# Remodelling a nanobody interface on a DUF930 domain

An exposed methionine, flanked on its helix by a leucine and an alanine, gives this site its character: a greasy patch on a surface otherwise rich in charge. The target is a DUF930 domain-containing protein from Rhizobiaceae, and the binder is a nanobody. Every structure and every binding effect described here was computed, not measured, so whether any of these designs really binds is unknown.

Target sequence: MIRPSRMLSAKVLSDPRSRKARKELALLSPPDQVEQLCGLEAMAQVGMWSETFRPDRIVAYAMADPQTNGNSFLAKGAALHSGRAWYALEFKCDLTEDRKKVVSFEFRVGEAIPREDWAEHNLPDEDTSVAPD

Starting nanobody: QVQLVESGGGLVQAGGSLRLSCAASGYPLILYTVGWFRQAPGKEREGVAAMNGFLGTTLYADSVKGRFTISRDKGKNTVYLQMDSLKPEDTATYYCAAIRPLSKGGEYDHWGQGTQVTVSS

Structure prediction before any mutation:
């Protein structure tokens, strides 16, 4: 597990141009606030850590359900989309009491998930994406 | 909920350019990944380009790399697809779509109505 010393999402969200984003996050239910802020931190941390990953989506429930306990979020079976592939992702994220900031974060990017396994994990293929009805 | 409206499609000759817009209302796009998709008659819908709203990073299908550019205007809550050096095979209905960066499934779940792009030879 990689454990960064600097949290990244707070800087983006503190920008005056992010005021509407902060308002929208505050309107979510407490569990959704935890999930969404932790997802934003995960994106930023993987992107900063790697020169090759360009993350655009995380499926937190791909290979195992995450655990939310108060202001703590643990995803042991998440998947990260970057480029044209999905990669195994594990991360743990803890928020402040008011759920406005990440206070600690750790993660591990695993191997690419075999393409034949994507469908069973709700991981779409960009070349054959199915539109909603 | 977020609502997406595409505009900017039309008829253009091969080698020409068009700029598509995806205007969003209801939610700020900085909290979403926005994708452009296209579907030609008789074909499956395919991903063209995507932008992570939070990071600003971009992704492109190989078929459009170097010709298409995704960009945004944070003040207008709008994402653009600049399409240059257009080819007849780019003819399709183009859709913008959005998904929260962390979701229960990986499929985009907010879609616009689509805008037609026709490239004549």
């Amino acid at each position: 597990m990689i454990r960064p010393s600097r949290m990244l999402s707070a800087k983006v969200l503190s920008d005056p141009r992010s005021r509407k984003a902060r308002k929208e996050l505050a309107l979510l239910s407490p569990p959704d606030q935890v999930e969404q802020l932790c997802g934003l931190e995960a994106m930023a941390q993987v992107g900063m850590w790697s020169e090759t990953f360009r993350p655009d989506r995380i499926v937190a429930y791909a290979m195992a359900d995450p655990q939310t306990n108060g202001n703590s979020f643990l995803a042991k079976g998440a998947a990260l989309h970057s480029g044209r592939a999905w990669y195994a992702l594990e991360f743990k994220c803890d928020l402040t009491e008011d759920r406005k900031k990440v206070v600690s974060f750790e993660f591990r990017v695993g191997e690419a998930i075999p393409r034949e396994d994507w469908a069973e994990h709700n991981l779409p293929d960009e070349d054959t994406s199915v539109a909603p009805d | 909920q977020v609502q997406l409206v595409e505009s900017g499609g039309g008829l253009v000759q091969a080698g020409g350019s068009l700029r598509l817009s995806c205007a969003a209302s209801g939610y700020p796009l900085i909290l979403y990944t926005v994708g452009w998709f296209r579907q030609a008659p008789g074909k499956e819908r395919e991903g063209v380009a995507a932008m992570n709203g939070f990071l600003g990073t971009t992704l492109y299908a190989d078929s459009v790399k170097g010709r298409f550019t995704i960009s945004r205007d944070k003040g207008k809550n709008t994402v653009y697809l600049q399409m240059d050096s257009l080819k007849p095979e780019d003819t399709a209905t183009y859709y913008c779509a959005a998904i929260r960066p962390l979701s229960k499934g990986g499929e985009y779940d907010h879609w616009g109505q689509g805008t037609q792009v026709t490239v004549s030879s």

Residues are numbered sequentially along each chain as shown. The methionine is the target's M43, with L40 and A44 beside it. In the starting model, binder residues F54 and L55 (CDR2) and P101 (CDR3) covered this patch, with F54 also reaching the target's S9, V12 and L13. Binder T33 (CDR1) used its side chain to hydrogen-bond the backbone of target D56, while the CDR3 backbone paired with the target strand around I58. Each step below was compared with the reference, meaning the best design so far.

## 1. I30F

The I30F mutation, in CDR1, was predicted to compromise affinity for the target, by a plain margin, so the starting design stayed the reference. I30 had only grazed the target's V12, S18 and A21, whereas F30 packed against all three. More contact did not bring a better prediction, and the contacts do not explain why. Perhaps the larger aromatic ring was simply too bulky for this spot.

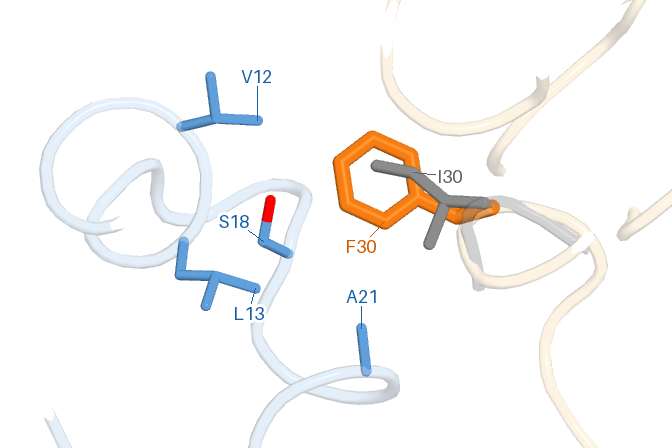
Close-up of I30F near target residues V12, L13, S18 and A21, with the old side chain in gray, the new one in orange and the target's residues in blue. In every panel, a dashed line is a polar contact in that particular model; the discussion ignores those that don't recur across predictions.

## 2. F54I, L55F and P101R

Together, F54I, L55F and P101R were expected to weaken the complex with the target severely, and the reference was unchanged. All three binder positions face the greasy patch. F54 had packed on S9, V12, L13 and L40, L55 on M43, A44 and P55, and P101 on M43. The model of the triple mutant was too uncertain to read new contacts from. Placing a charged arginine beside M43 is a plausible part of the problem, but the three effects cannot be separated.

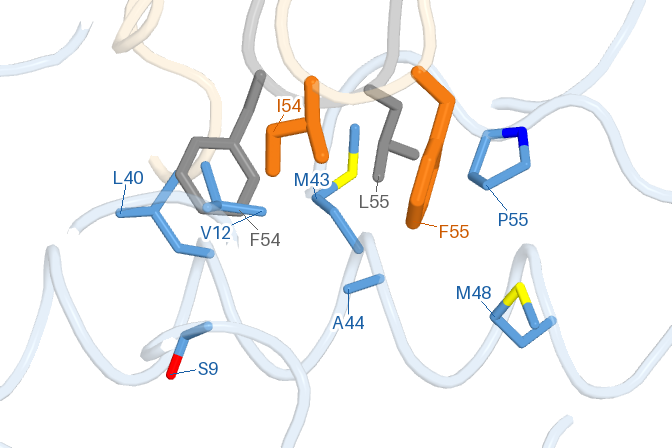
Close-up of F54I and L55F near target residues S9, V12, L40, M43, A44, M48 and P55.

## 3. R100T, L102R and G106L

For R100T, L102R and G106L, all in CDR3, the annotation would read: probably a much worse binder. The reference stood. R100 had packed on target Q36. L102 had sat against G39, I58 and A60, with its backbone hydrogen-bonded to Q36, and G106 had made backbone hydrogen bonds to R57 and N122. The variant gave no reliable arrangement at the interface. Exchanging a nonpolar leucine for a charged arginine probably suited the surroundings of L102 poorly, though the other two mutations may matter as much.

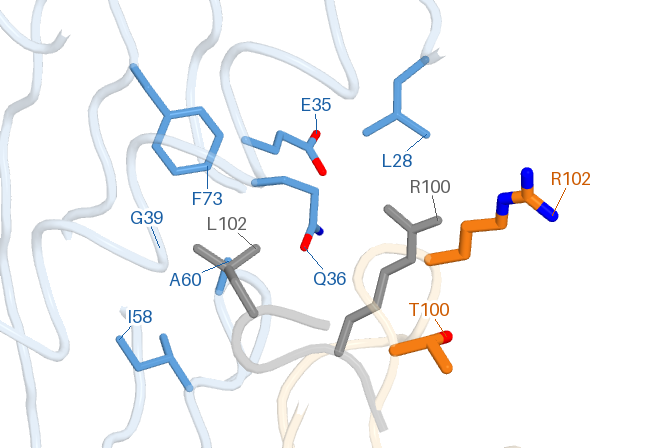
Close-up of L102R and R100T, with the variant laid onto the earlier design's pose, near target residues L28, E35, Q36, G39, I58, A60 and F73.

## 4. G26R, P28V and G106T

The predicted outcome of G26R, P28V and G106T was a large loss of binding to the target, and the reference held. In CDR1, R26 gained a salt bridge with target E24, which G26 had only brushed. V28, however, kept no lasting contact where P28 had packed on K20, A21 and E24. In CDR3, T106 retained the backbone hydrogen bond to R57 and packed on V59, N122, L123 and P124, but the backbone pairing with N122 disappeared. One new salt bridge evidently did not compensate for the rest, and the blame cannot be divided among the three.

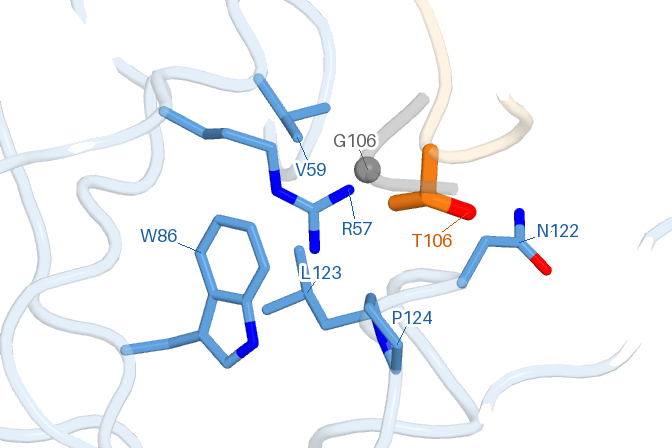
Close-up of G106T near target residues R57, V59, W86, N122, L123 and P124.

## 5. Y27F, L55V and L102Y

The combination of Y27F, L55V and L102Y was predicted to compromise affinity for the target heavily, leaving the reference in place. F27 touched target E24 as lightly as Y27 had. V55 kept only A44, giving up M43 and P55, as might be expected of a shorter side chain. Y102 preserved the backbone hydrogen bond to Q36 and spread over E35, G39, I58, A60, F73 and F91. Contact therefore grew at 102 and shrank at 55, and which change drove the result is unresolved.

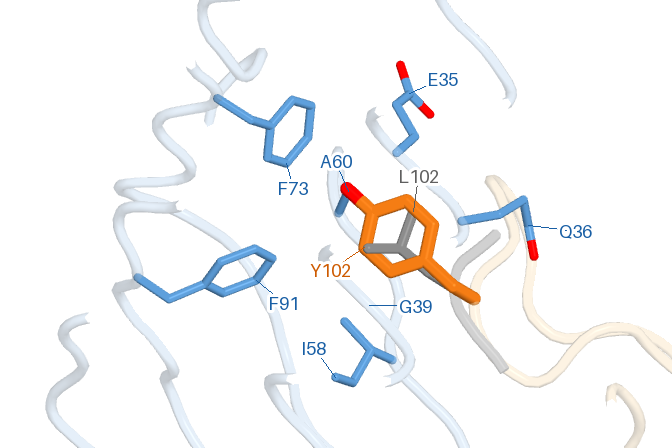
Close-up of L102Y near target residues E35, Q36, G39, I58, A60, F73 and F91.

## 6. I30L, K104R and E107T

Note that I30L, K104R and E107T, taken together, were expected to leave the complex with the target about unchanged; the reference was kept. L30 packed on target S18 and A21, which I30 had only skimmed. R104 stayed against Y61, just as K104 had, with the positive charge preserved. T107 made only slight contact with P124, where E107 had packed. These are mild exchanges at the margins, which may be why so little changed, although opposing effects could also have cancelled.

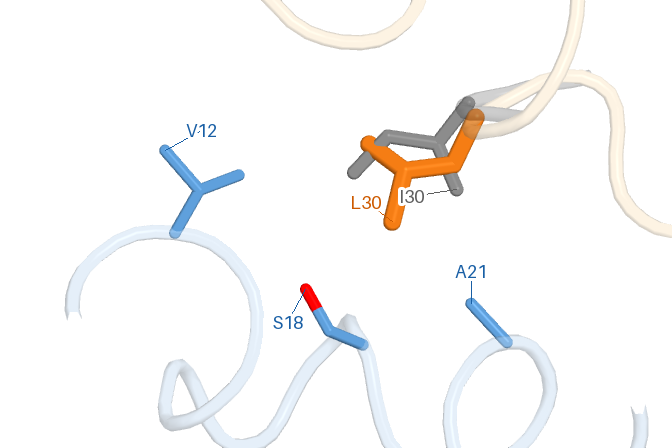
Close-up of I30L near target residues V12, S18 and A21.

## 7. L59Q and K104R

With L59Q and K104R the design was probably a better binder, by a plain margin, and it became the new reference. In CDR2, L59 had packed on target D56. Q59 instead packed on R54 and used its side chain to hydrogen-bond the backbones of R54 and G83. R104 again rested on Y61, and neighbouring L102 gained contact with E35. The new polar bonds may have helped, but K104R came along too, so neither mutation can claim the gain.

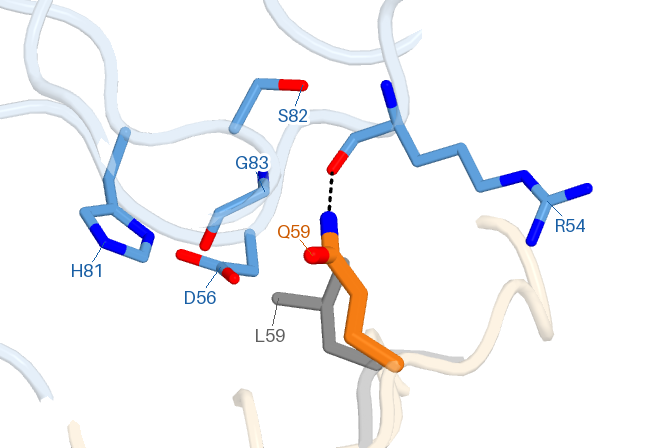
Close-up of L59Q near target residues R54, D56, H81, S82 and G83.

## 8. L55F and R100S

The predicted outcome of L55F and R100S was a large loss of binding to the target, so the reference from step 7 remained. L55 had packed on M43 and A44, and R100 on Q36. No trustworthy placement emerged for either replacement, so the contacts cannot show what failed. Serine is much shorter than arginine and uncharged, which would plausibly cost reach toward this polar part of the target.

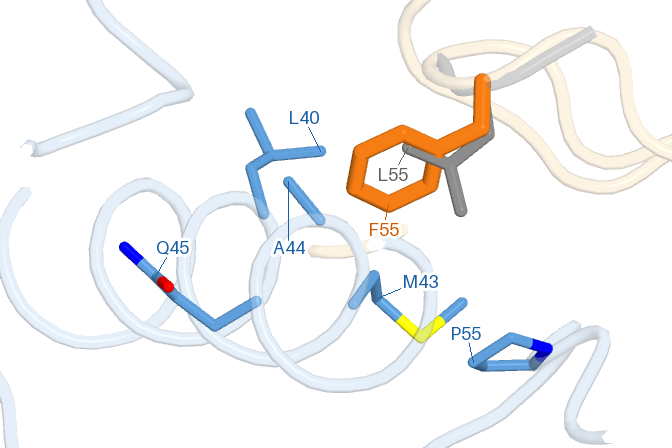
Close-up of L55F, with the variant laid onto the earlier design's pose, near target residues L40, M43, A44, Q45 and P55.

## 9. P101L

The P101L mutation was predicted to boost affinity for the target plainly, and it was carried forward as the new reference. Here one mutation acted alone. P101 had packed on L40 and M43; L101 stayed on M43 and kept the backbone pairing with I58. Nearby, binder I30 now packed on V12 and L31 on L40, while a salt bridge between binder D62 and target R84 was lost. A flexible, nonpolar leucine likely suits this greasy patch, although its own listed contacts did not increase.

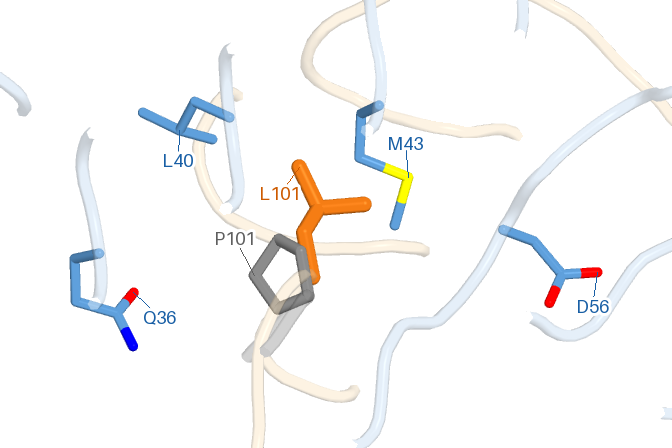
Close-up of P101L near target residues Q36, L40, M43 and D56.

## 10. T33I and F54M

T33I and F54M together were expected to weaken the complex with the target greatly, and the reference did not move. I33 packed on D56 and R57 but could not make the side-chain hydrogen bond that T33 had made to the backbone of D56. M54 touched V12, M43 and A44, abandoning S9, L13 and L40. Loss of the hydrogen bond is a reasonable suspect, but the loss of the phenylalanine ring is another.

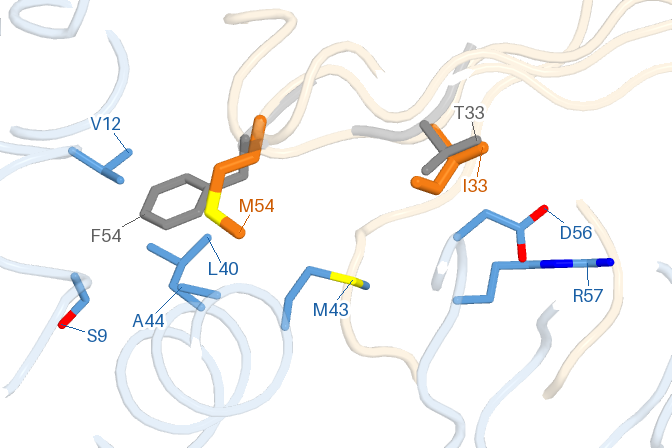
Close-up of F54M and T33I near target residues S9, V12, L40, M43, A44, D56 and R57.

## 11. R100G and G106T

For R100G and G106T the annotation would be: probably a worse binder, plainly so. The reference stayed. By this stage R100 formed a salt bridge with target E24 and a hydrogen bond to Q36; G100, with no side chain to offer, merely grazed R57. T106 kept the backbone hydrogen bond to R57. The whole pose also shifted, so the missing charge is a likely cause, not an isolated one.

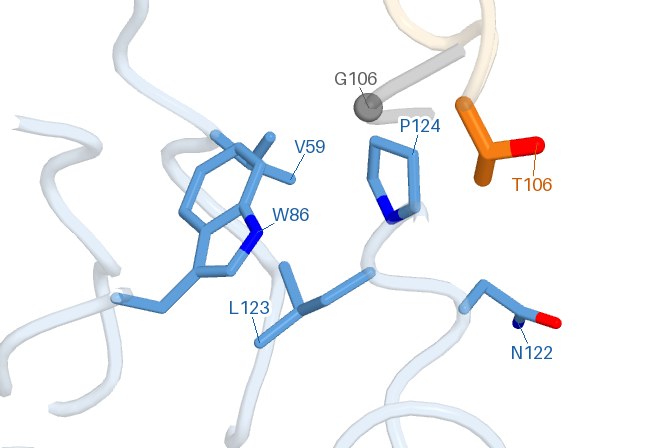
Close-up of G106T near target residues V59, W86, N122, L123 and P124.

## 12. T33H and L101H

The predicted outcome of T33H and L101H was a large loss of binding to the target, with no change of reference. H33 still packed on D56 but lacked the hydrogen bond to its backbone. H101 packed on L40 and M43 and retained the backbone pairing with I58, so its contacts looked sound. Histidine is more polar than leucine, which may suit the greasy patch less well, but the two replacements were never separated.

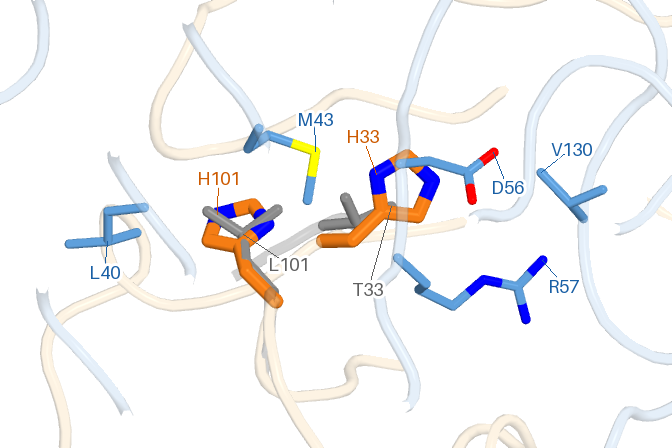
Close-up of L101H and T33H near target residues L40, M43, D56, R57 and V130.

## 13. P28G, L102A and R104F

The set P28G, L102A and R104F was predicted to compromise affinity for the target by a plain margin, and the reference was retained. R104 had formed salt bridges with target D32 and E35, plus a hydrogen bond to Y61; F104 kept only Y61. A102 held the backbone hydrogen bond to Q36 but lost the packing on E35, G39, I58 and A60. G28 exchanged its packing on K20, A21 and E24 for a backbone hydrogen bond to E24. Losing a positive charge beside two acids probably hurt, though the other changes may have contributed.

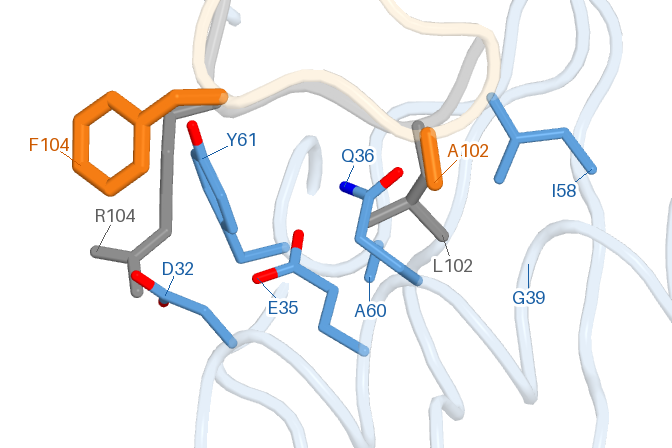
Close-up of L102A and R104F near target residues D32, E35, Q36, G39, I58, A60 and Y61.

## 14. L55F and Y108D

L55F and Y108D were together expected to weaken the complex with the target severely, so the reference stood. F55 packed on V12 and A44 but left M43. Y108 had scarcely met R57, and D108 held no lasting contact at all. The pose shifted, and P28 lost its packing on K20 and A21. The larger aromatic ring may fit poorly at 55, but Y108D clouds the reading.

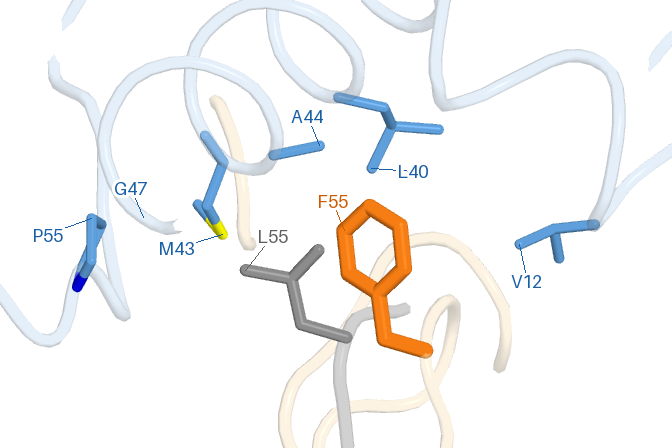
Close-up of L55F near target residues V12, L40, M43, A44, G47 and P55.

## 15. Q59L, G105S and Y108A

With Q59L, G105S and Y108A the design was probably a better binder, again by a plain margin, and it became the reference. L59 still packed on R54 but gave up both side-chain hydrogen bonds to the target backbone. S105 and A108 made only light contacts. Elsewhere, framework F37 packed on T128 and V130, and A50 on V130. That added nonpolar contact may outweigh the lost bonds, but no single mutation can be credited.

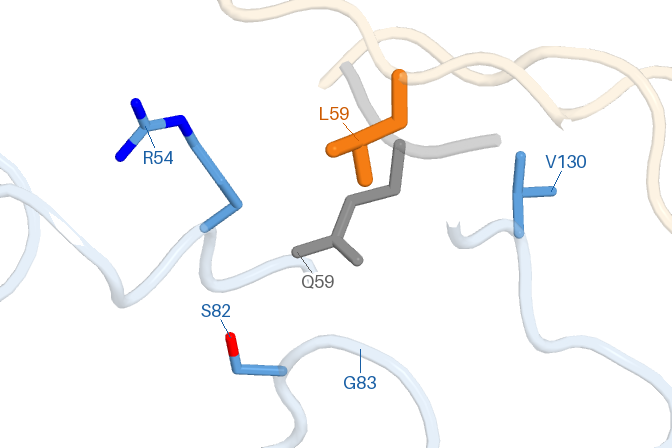
Close-up of Q59L near target residues R54, S82, G83 and V130.

## The final design

The design from step 15 finished as the overall best, predicted to bind far better than the start. It differs by P101L, K104R, G105S and Y108A; position 59 is leucine again.

Final nanobody: QVQLVESGGGLVQAGGSLRLSCAASGYPLILYTVGWFRQAPGKEREGVAAMNGFLGTTLYADSVKGRFTISRDKGKNTVYLQMDSLKPEDTATYYCAAIRLLSRSGEADHWGQGTQVTVSS

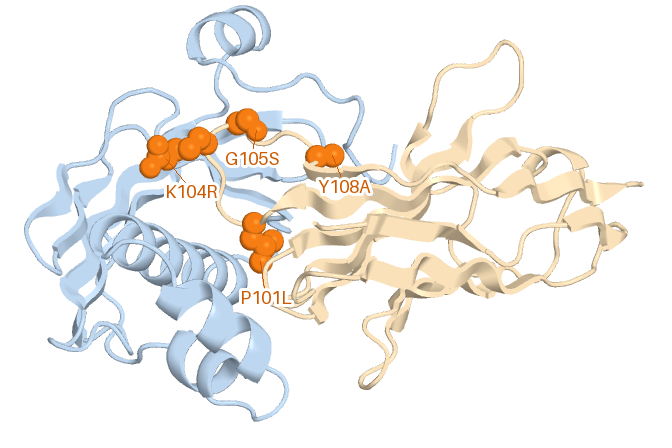
The whole final complex, with the target in pale blue, the binder in pale orange and the side chains that differ from the start as orange spheres.

## What this target wants from a binder

The predictions favor a nonpolar core over V12, L40, M43 and A44. Leucine at binder position 101 has the clearest support, since it was tested alone. F54 and L55 are best kept: every replacement tried there fell in a losing set, including phenylalanine at 55 three times, though always with partners. L102 also looks worth keeping, as arginine, tyrosine and alanine all appeared in losing combinations.

Around that core, polar chemistry has to match. Position 33 seems to want a side chain that can hydrogen-bond the backbone of D56, as threonine does. Positions 100 and 104 favor arginine, facing E24 and Q36 in the first case and D32, E35 and Y61 in the second. G106 is best left as glycine, again with the caution that its replacements never came alone.

At position 30, phenylalanine is best avoided, while leucine was tolerated within a neutral set. Position 59 remains open, because both glutamine and leucine appeared in improved designs. The broader lesson is that a new contact, even a salt bridge, is not enough if the surrounding interface pays for it.